# A nanobody against protein-L-isoaspartate O-methyltransferase

The target is protein-L-isoaspartate O-methyltransferase from Actinomycetes.

Target sequence: MDSGTTDPTDSTDPAASTGSATGADAVDRAFDLAPRAAFLPTGQQQFADFDTPLPLTGGATCSQPSTVARMLRLLDVRPGQRILDVGSGSGWTTELLAHLVGPAGSVTGVELLPDLAASAGEVLRRRSVGNARILAADPATLGHPADGPYDRILFSADAGEGVPQELVDQLADGGIMVGPVRGVMTVTRRTADGVVSDGHGRYRFVPLITTGES

Starting nanobody, numbered sequentially rather than by an antibody scheme: QVQLVESGGGLVQAGGSLRLSCAASGFTYSIQIMAWFRRAPGKEREFVAAIEISGDRTFYTDSVKGRFTISRDHAKNTVSLQMNSLRPEDTAVYYCAALGGAGYQGNANVKIYWGQGTRVTVSA

Predicted structure:
Amino acid sequence: MDSGTTDPTDSTDPAASTGSATGADAVDRAFDLAPRAAFLPTGQQQFADFDTPLPLTGGATCSQPSTVARMLRLLDVRPGQRILDVGSGSGWTTELLAHLVGPAGSVTGVELLPDLAASAGEVLRRRSVGNARILAADPATLGHPADGPYDRILFSADAGEGVPQELVDQLADGGIMVGPVRGVMTVTRRTADGVVSDGHGRYRFVPLITTGES
Amino acid sequence: QVQLVESGGGLVQAGGSLRLSCAASGFTYSIQIMAWFRRAPGKEREFVAAIEISGDRTFYTDSVKGRFTISRDHAKNTVSLQMNSLRPEDTAVYYCAALGGAGYQGNANVKIYWGQGTRVTVSA
Repeated sequence: MDSGTTDPTDSTDPAASTGSATGADAVDRAFDLAPRAAFLPTGQQQFADFDTPLPLTGGATCSQPSTVARMLRLLDVRPGQRILDVGSGSGWTTELLAHLVGPAGSVTGVELLPDLAASAGEVLRRRSVGNARILAADPATLGHPADGPYDRILFSADAGEGVPQELVDQLADGGIMVGPVRGVMTVTRRTADGVVSDGHGRYRFVPLITTGES
Repeated sequence: QVQLVESGGGLVQAGGSLRLSCAASGFTYSIQIMAWFRRAPGKEREFVAAIEISGDRTFYTDSVKGRFTISRDHAKNTVSLQMNSLRPEDTAVYYCAALGGAGYQGNANVKIYWGQGTRVTVSA
């Protein structure tokens, strides 16, 4: 560090905890770069600044902003990581993740509704989000194992059968996965000693569609 | 059945005032946001004002700031729009909208409900 210009303890640290008033943390910055309005149908963009989920076509929804912010902070994204976004929906969380990982990282989103996946991908293309892509999900396959493992996995639909083992299998060593499990926002970590999960409050999401009996 | 019924529209001269009301009924869960939109002849529906029920925040489009006031009767599921200093360009059908949810966090069980509209005509 050119400590003459910026010191490593700069800033210091009593002041480092003032970020709540400034909106300066990485998640707040990602929200500024990816406004929800850009991802909503005509006629709903006027609701974009409200802290509420909004309906999309086909029974999909765009999640409540405060819920998304909480999920992203729990996910603890770092620059350069490889991220899987399950249930990409409108593409909004996929772009938020793209900003958090930065240009050296990558985001793969998967969305079960093919038309929604296509339109979300087009939104990302028009917005020049070059480190992210959205794929139509194969209904028989949860996640996207072909490009795994992932440092971080976000899933924005409720896993009714418990922590999804198919997604755990796609999580890299030291990786973190966040999503709702039986109505509880759940952080799952892959550690050297195994897989650990913790609950972080109750949330209601649309159901996660799994591969059925397989 | 969820219903939103607007009232209070009519004909008024420029510079005058009108008060619109919207009564909400049939909701089985809490309304989170109530809003007014308008559609002028030949134009798309546009946002006018909204009130966020939790947190008491109000929002207005720039062209109505300082002239229109949205308010809510806390004892009833009723929202009002006080429209002062009306101009001919405020002529439109005004629609009430409500966004209701289950009262918890996430992305499920969200729907936007619309009223049928009430006509406001502002003569020069």

All structures and binding effects described here are computed predictions, not measurements.

## The middle of CDR3 and the CDR2 flank

Round 1 changes the binder's glutamine 105 to aspartate and asparagine 107 to tyrosine, and predicted affinity falls. In the starting design, Gln105 lies against target Tyr203, while Asn107 rests on target Phe205 and hydrogen-bonds with target Thr61, Ser63, Ser156, Arg204 and Val206. The variant has no reliable pose. Tyrosine may be too large for this polar site, but the two edits cannot be separated. The starting design remains the template, the best so far and the base for new edits.

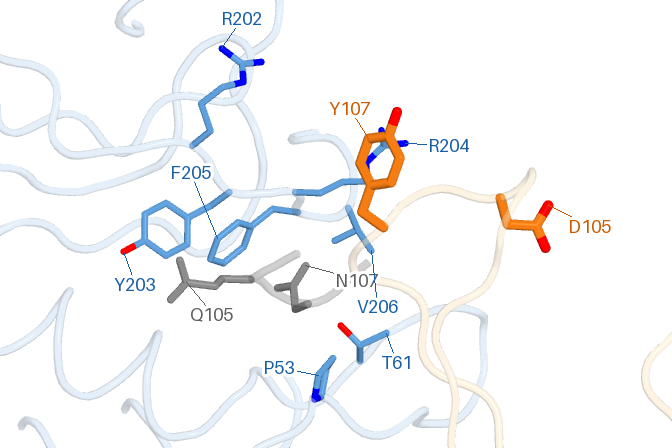
Glutamine 105 to aspartate and asparagine 107 to tyrosine, overlaid on the earlier pose near target Thr61, Tyr203 and Phe205, with old side chains gray, new ones orange and target residues blue. In every panel, a dashed line is a polar contact in that particular model; the text counts only contacts that most of the models share.

In round 2, phenylalanine 59 to tyrosine and asparagine 107 to leucine together lower predicted affinity. The template's Phe59, in CDR2, touches target Phe50, but the variant's contacts are too uncertain to read. Leucine is close to asparagine in size and cannot make side-chain hydrogen bonds, so lost polarity is a plausible cause. Neither edit is kept.

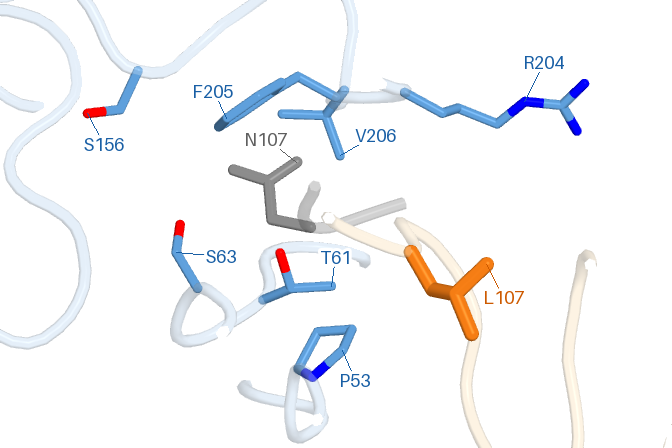
Asparagine 107 to leucine, among target Thr61, Ser63, Ser156 and Phe205.

Round 3 takes arginine 57 to lysine, and predicted affinity is about the same. Both side chains are long and positive, and neither holds a lasting contact with the target from this CDR2 position. The template keeps arginine.

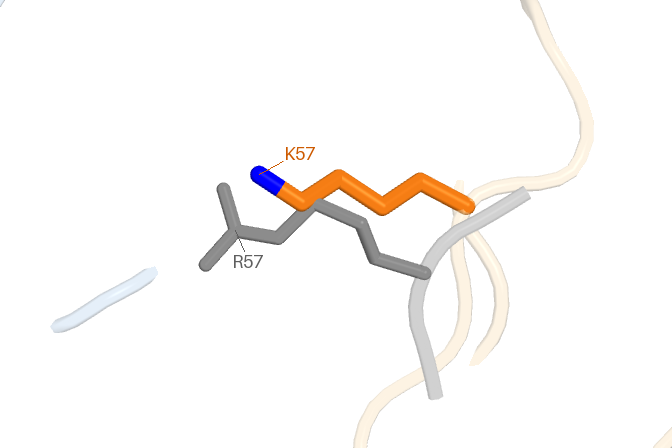
Arginine 57 to lysine, with no target residue near enough to draw.

Round 4 combines glutamine 105 to glycine with asparagine 107 to threonine. Predicted affinity falls, and the template stands. Glycine removes the side chain that meets target Tyr203 and may loosen the backbone that pairs with target Arg204. Threonine is polar, but shorter than asparagine. Either could matter, and the variant cannot be placed well enough to tell.

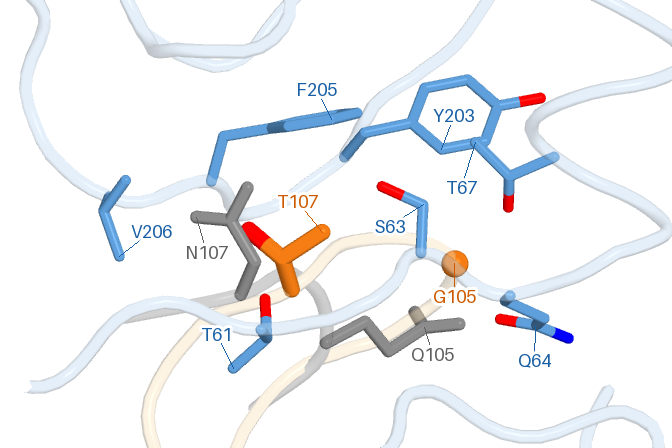
Glutamine 105 to glycine and asparagine 107 to threonine, near target Ser63, Tyr203 and Phe205.

With alanine 50 to threonine and tyrosine 104 to methionine, round 5 leaves predicted affinity roughly level. Binder Thr50 touches target Phe50 as alanine does, while Met104 gives up the tyrosine's contact with target Arg204. Binder Ile33 and Ala35 also pick up target Phe47. The gains and the loss may cancel, or each may count for little. The edits are not carried forward.

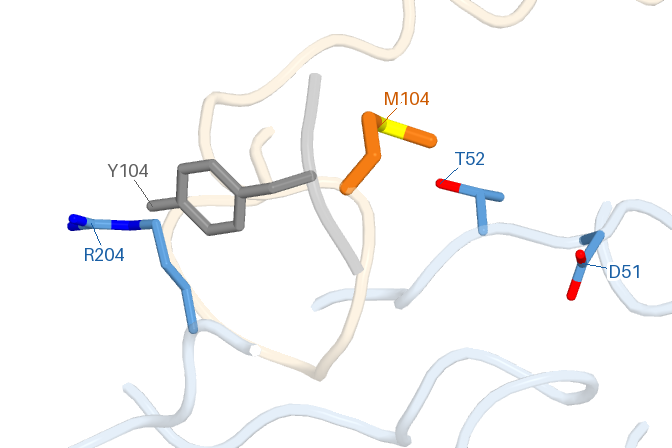
Tyrosine 104 to methionine, with target Asp51, Thr52 and Arg204.

Round 6 changes alanine 50 to tryptophan and asparagine 109 to serine, and predicted affinity drops. In the template, Ala50 already touches target Phe50, whereas Asn109 only grazes target Arg204. No dependable pose emerges for the variant. Crowding by the large indole ring is a reasonable guess, though the serine is not ruled out. Both edits are discarded.

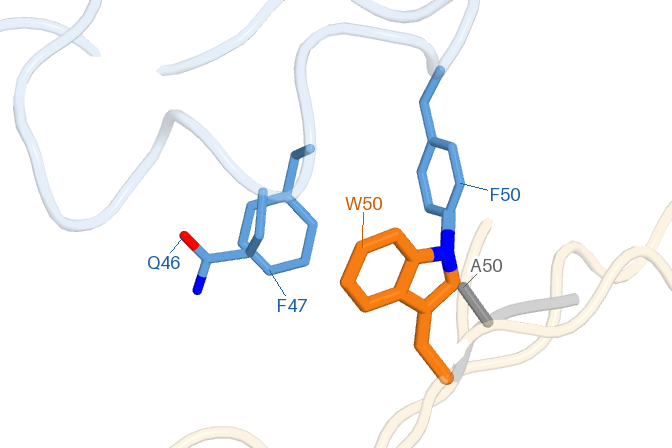
Alanine 50 to tryptophan, beside target Gln46, Phe47 and Phe50.

Round 7 makes the single edit asparagine 107 to threonine, and predicted affinity falls. This change alone is enough to leave the binder without a trustworthy pose. Threonine branches close to the backbone, and its hydroxyl probably cannot replace an amide that both donates and accepts hydrogen bonds around target Ser63. Polarity alone appears insufficient, and Asn107 stays.

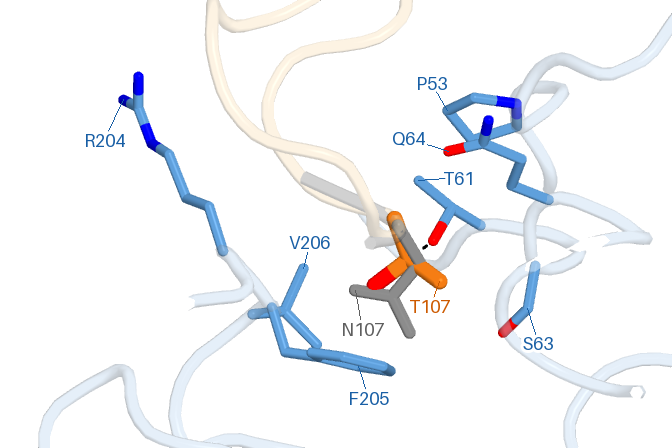
Asparagine 107 to threonine, among target Thr61, Ser63, Phe205 and Val206.

## The end of CDR3 and the edge of CDR2

Round 8 changes isoleucine 112 to glutamine, and predicted affinity rises. Binder Ile112 lies against target Gln44, Phe47 and Pro55. Gln112 lets go of the proline, stays on the phenylalanine and hydrogen-bonds to target Gln44. Glutamine seems to suit this mixed patch, offering methylene groups to the ring and an amide to the polar neighbor.

Elsewhere, the binder's own Phe47 moves from target Gln46 to target Phe50, a ring that binder Leu99 also gains and binder Phe59 loses. Binder Trp114 reaches target Phe47. The Gln112 design becomes the template.

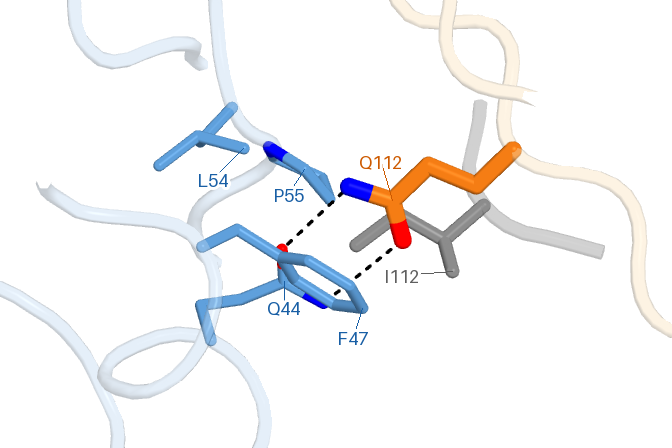
Isoleucine 112 to glutamine, with target Gln44, Phe47, Leu54 and Pro55.

Round 9 applies arginine 57 to lysine to this template, with essentially no change in predicted affinity. As in round 3, neither residue engages the target consistently, so there appears to be little to gain or lose. Arg57 is retained.

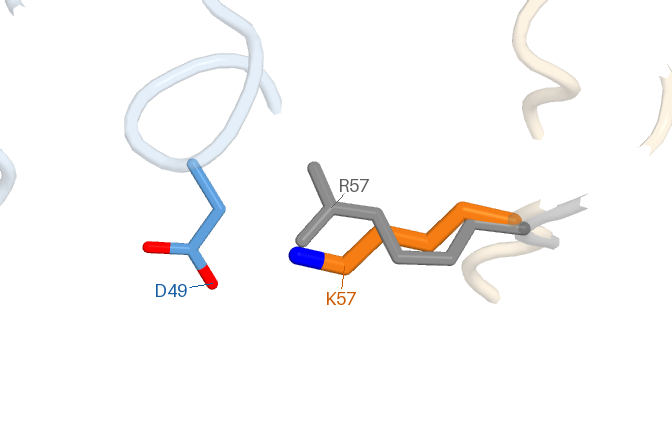
Arginine 57 to lysine near target Asp49, with the old binder overlaid on the new pose.

In round 10, the edit is glutamate 52 to asparagine, and predicted affinity falls. Binder Glu52 has no stable target contact, while Asn52 meets target Phe50. However, binder Phe47 and Leu99 leave that ring and binder Phe37 loses target Gln46, even as binder Ile33 gains target Phe47 and binder Phe47 regains target Gln46. These mixed changes do not clearly explain the result. The template is unchanged.

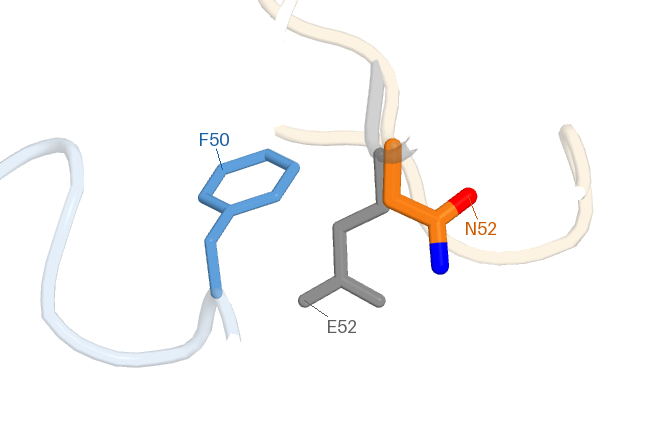
Glutamate 52 to asparagine beside target Phe50, with the old binder overlaid on the new pose.

## CDR3 from Leu99 to position 108

Round 11 pairs glycine 106 to histidine with asparagine 107 to tyrosine, and predicted affinity falls sharply. The backbone of binder Gly106 hydrogen-bonds to target Gln64 and Thr67, a close approach that may leave little room for a side chain. Two adjacent rings could keep the loop from seating, although the variant yields no credible pose to check. It is set aside.

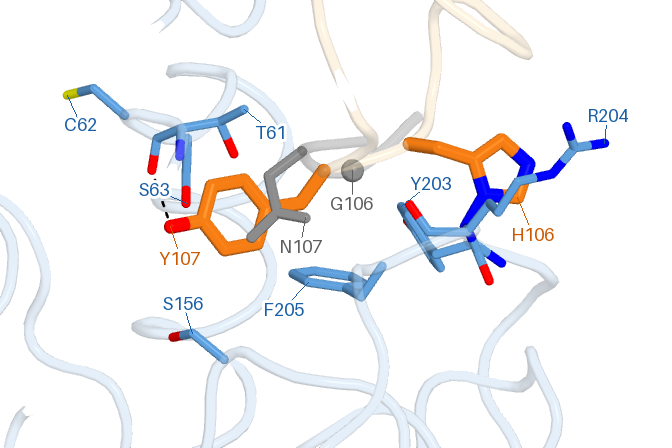
Glycine 106 to histidine and asparagine 107 to tyrosine, near target Thr61, Ser63, Tyr203 and Phe205.

Glycine 100 to serine and asparagine 107 to isoleucine, in round 12, bring a large fall in predicted affinity. Binder Gly100 only brushes target Thr52, and the variant's placement is uncertain. Isoleucine is branched like threonine and nonpolar like leucine, so it probably cannot maintain the hydrogen bonds around target Ser63. The serine may add to the cost, and neither edit is adopted.

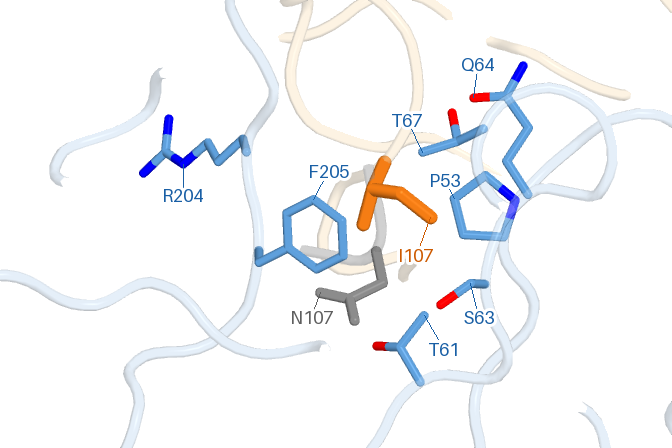
Asparagine 107 to isoleucine, among target Thr61, Ser63, Gln64 and Phe205.

Round 13 changes leucine 99 to arginine, and predicted affinity falls steeply. Binder Leu99 sits against the rings of target Phe47 and Phe50. Arginine would bring a longer, charged side chain into this hydrophobic patch, where shedding its water is likely to be costly. The variant has no well-defined pose, and leucine stays.

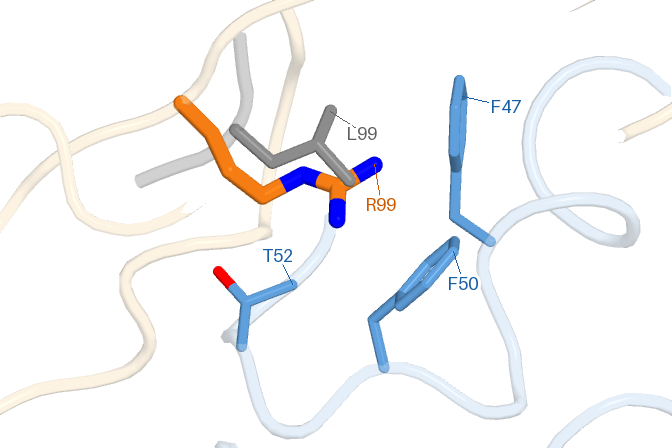
Leucine 99 to arginine, overlaid on the earlier pose with target Phe47, Phe50 and Thr52.

Round 14 takes alanine 108 to phenylalanine, which raises predicted affinity. Binder Ala108 touches target Arg204 and Phe205 and pairs backbone to backbone with the arginine. Phe108 keeps both interactions with target Arg204 and trades Phe205 for Pro53, a ring well suited to an aromatic partner.

The pose also shifts. Binder Glu52 and Arg57 now hydrogen-bond to the backbones of target Asp51 and Asp49, respectively. Binder Leu99 loses target Phe50, Tyr104 loses target Arg204, and Val110 loses target Leu54. The benefit may come from the new ring, the closer CDR2, or both. This design, carrying Phe108 and Gln112, is the new template.

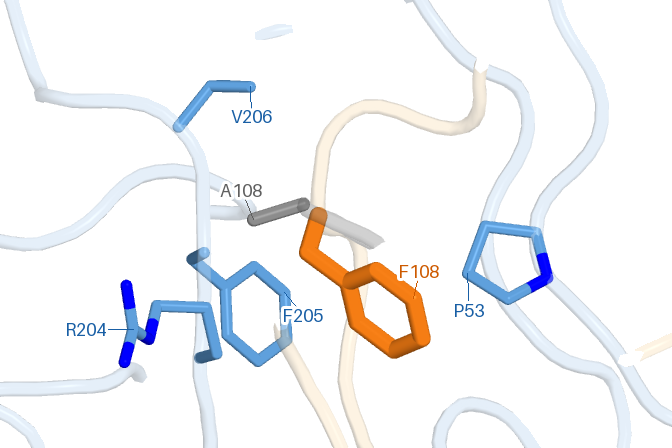
Alanine 108 to phenylalanine, with target Pro53, Arg204, Phe205 and Val206.

After glycine 101 to alanine in round 15, predicted affinity falls. Neither residue makes a persistent target contact, so the effect is presumably indirect. Binder Gln32 gains a hydrogen bond to target Thr52, but Phe108 comes away from target Pro53. The added methyl may disfavor a loop shape that glycine permits. Gly101 is kept.

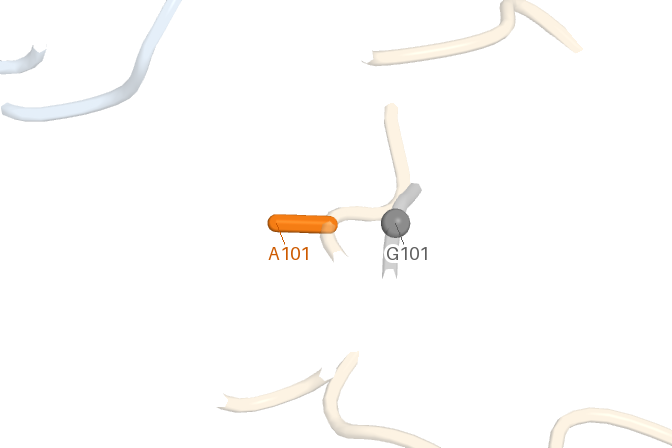
Glycine 101 to alanine, with no target residue within drawing range.

## CDR2 and CDR3 around target Phe50 and Gln64

Round 16 joins glutamate 52 to asparagine with arginine 57 to lysine, and predicted affinity rises. The hydrogen bonds to the backbones of target Asp51 and Asp49 disappear. Binder Asn52 stays against target Phe50, Lys57 lies along target Asp49 and Phe50, and Val110 gains target Pro55. Removing a negative charge near two target aspartates, while keeping a positive one, may help.

On earlier templates, the asparagine alone lowers predicted affinity and the lysine alone is neutral. The difference here could reflect the pairing or the pose that comes with Phe108, so neither edit can take the credit. Both enter the template.

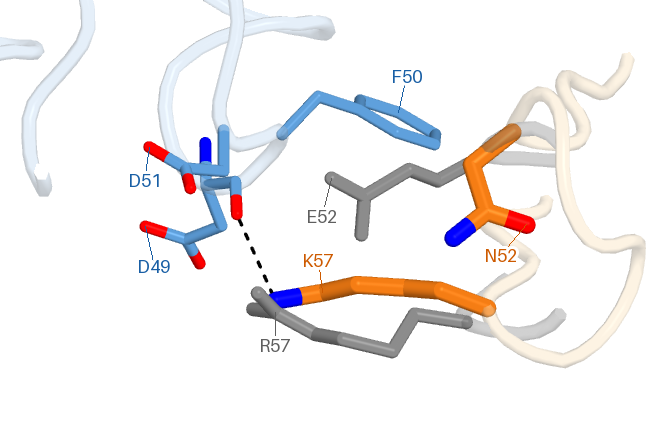
Glutamate 52 to asparagine and arginine 57 to lysine, with target Asp49, Phe50 and Asp51.

Round 17 changes leucine 99 to phenylalanine and glycine 106 to arginine. Predicted affinity falls by a wide margin. In the template, Leu99 touches target Phe47 and Gly106 bonds to target Gln64 and Thr67; the variant cannot be positioned with confidence. Arginine may not fit where glycine sits, though the larger ring at 99 could also interfere. Both edits are dropped.

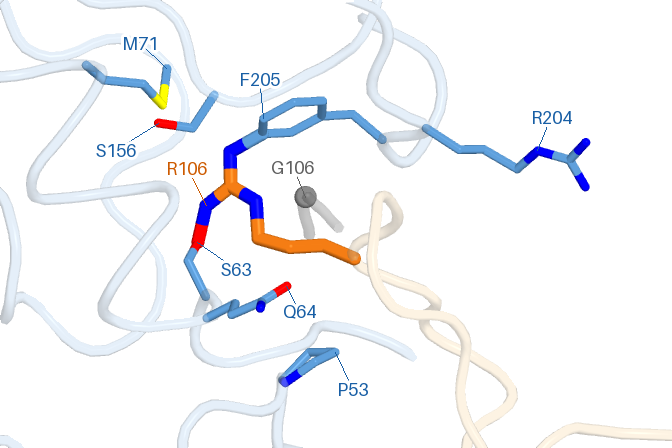
Glycine 106 to arginine, among target Ser63, Gln64, Met71 and Phe205.

## The whole interface

The best design comes from round 16, and its predicted affinity is far above that of the starting nanobody. It carries glutamate 52 to asparagine, arginine 57 to lysine, alanine 108 to phenylalanine and isoleucine 112 to glutamine, and its interface is modelled with confidence.

Final sequence: QVQLVESGGGLVQAGGSLRLSCAASGFTYSIQIMAWFRRAPGKEREFVAAINISGDKTFYTDSVKGRFTISRDHAKNTVSLQMNSLRPEDTAVYYCAALGGAGYQGNFNVKQYWGQGTRVTVSA

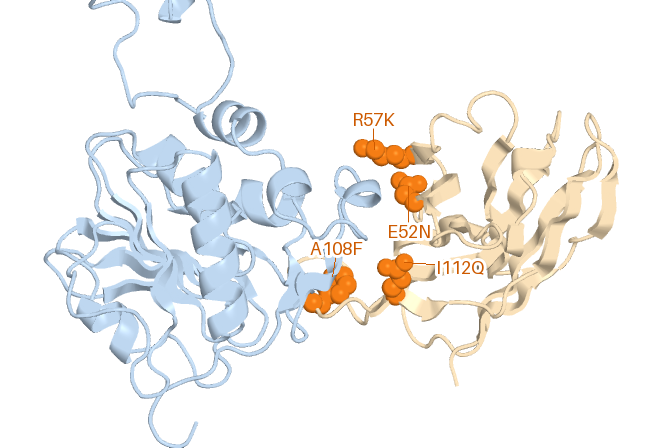
The final complex, with the target pale blue, the binder pale orange and side chains that differ from the start as orange spheres.

The predictions favor a binder anchored by CDR3 positions 105 to 108. Their backbone pairs with target Gln64, Arg204 and Val206, while binder Asn107 hydrogen-bonds to target Thr61 and Ser63. Every variant that replaces this asparagine has lower predicted affinity, although only threonine is tested alone. Glycine is preferred to alanine at binder position 101, and it looks safest at 106, where the evidence comes from paired edits. The gains traceable to single edits are an aromatic ring at 108, against target Pro53 and Arg204, and an amide at 112 that reaches target Gln44.

The other main patch is the target's Phe47 and Phe50, covered by the binder's nonpolar Ile33, Ala35, Phe37, Phe47, Ala50, Phe59 and Leu99. At its edge, the predictions favor a neutral Asn52 together with a positive Lys57 in a binder that already has Phe108. They argue against arginine at binder position 99, against replacing Asn107 and, less certainly, against bulky side chains at binder positions 50 and 106.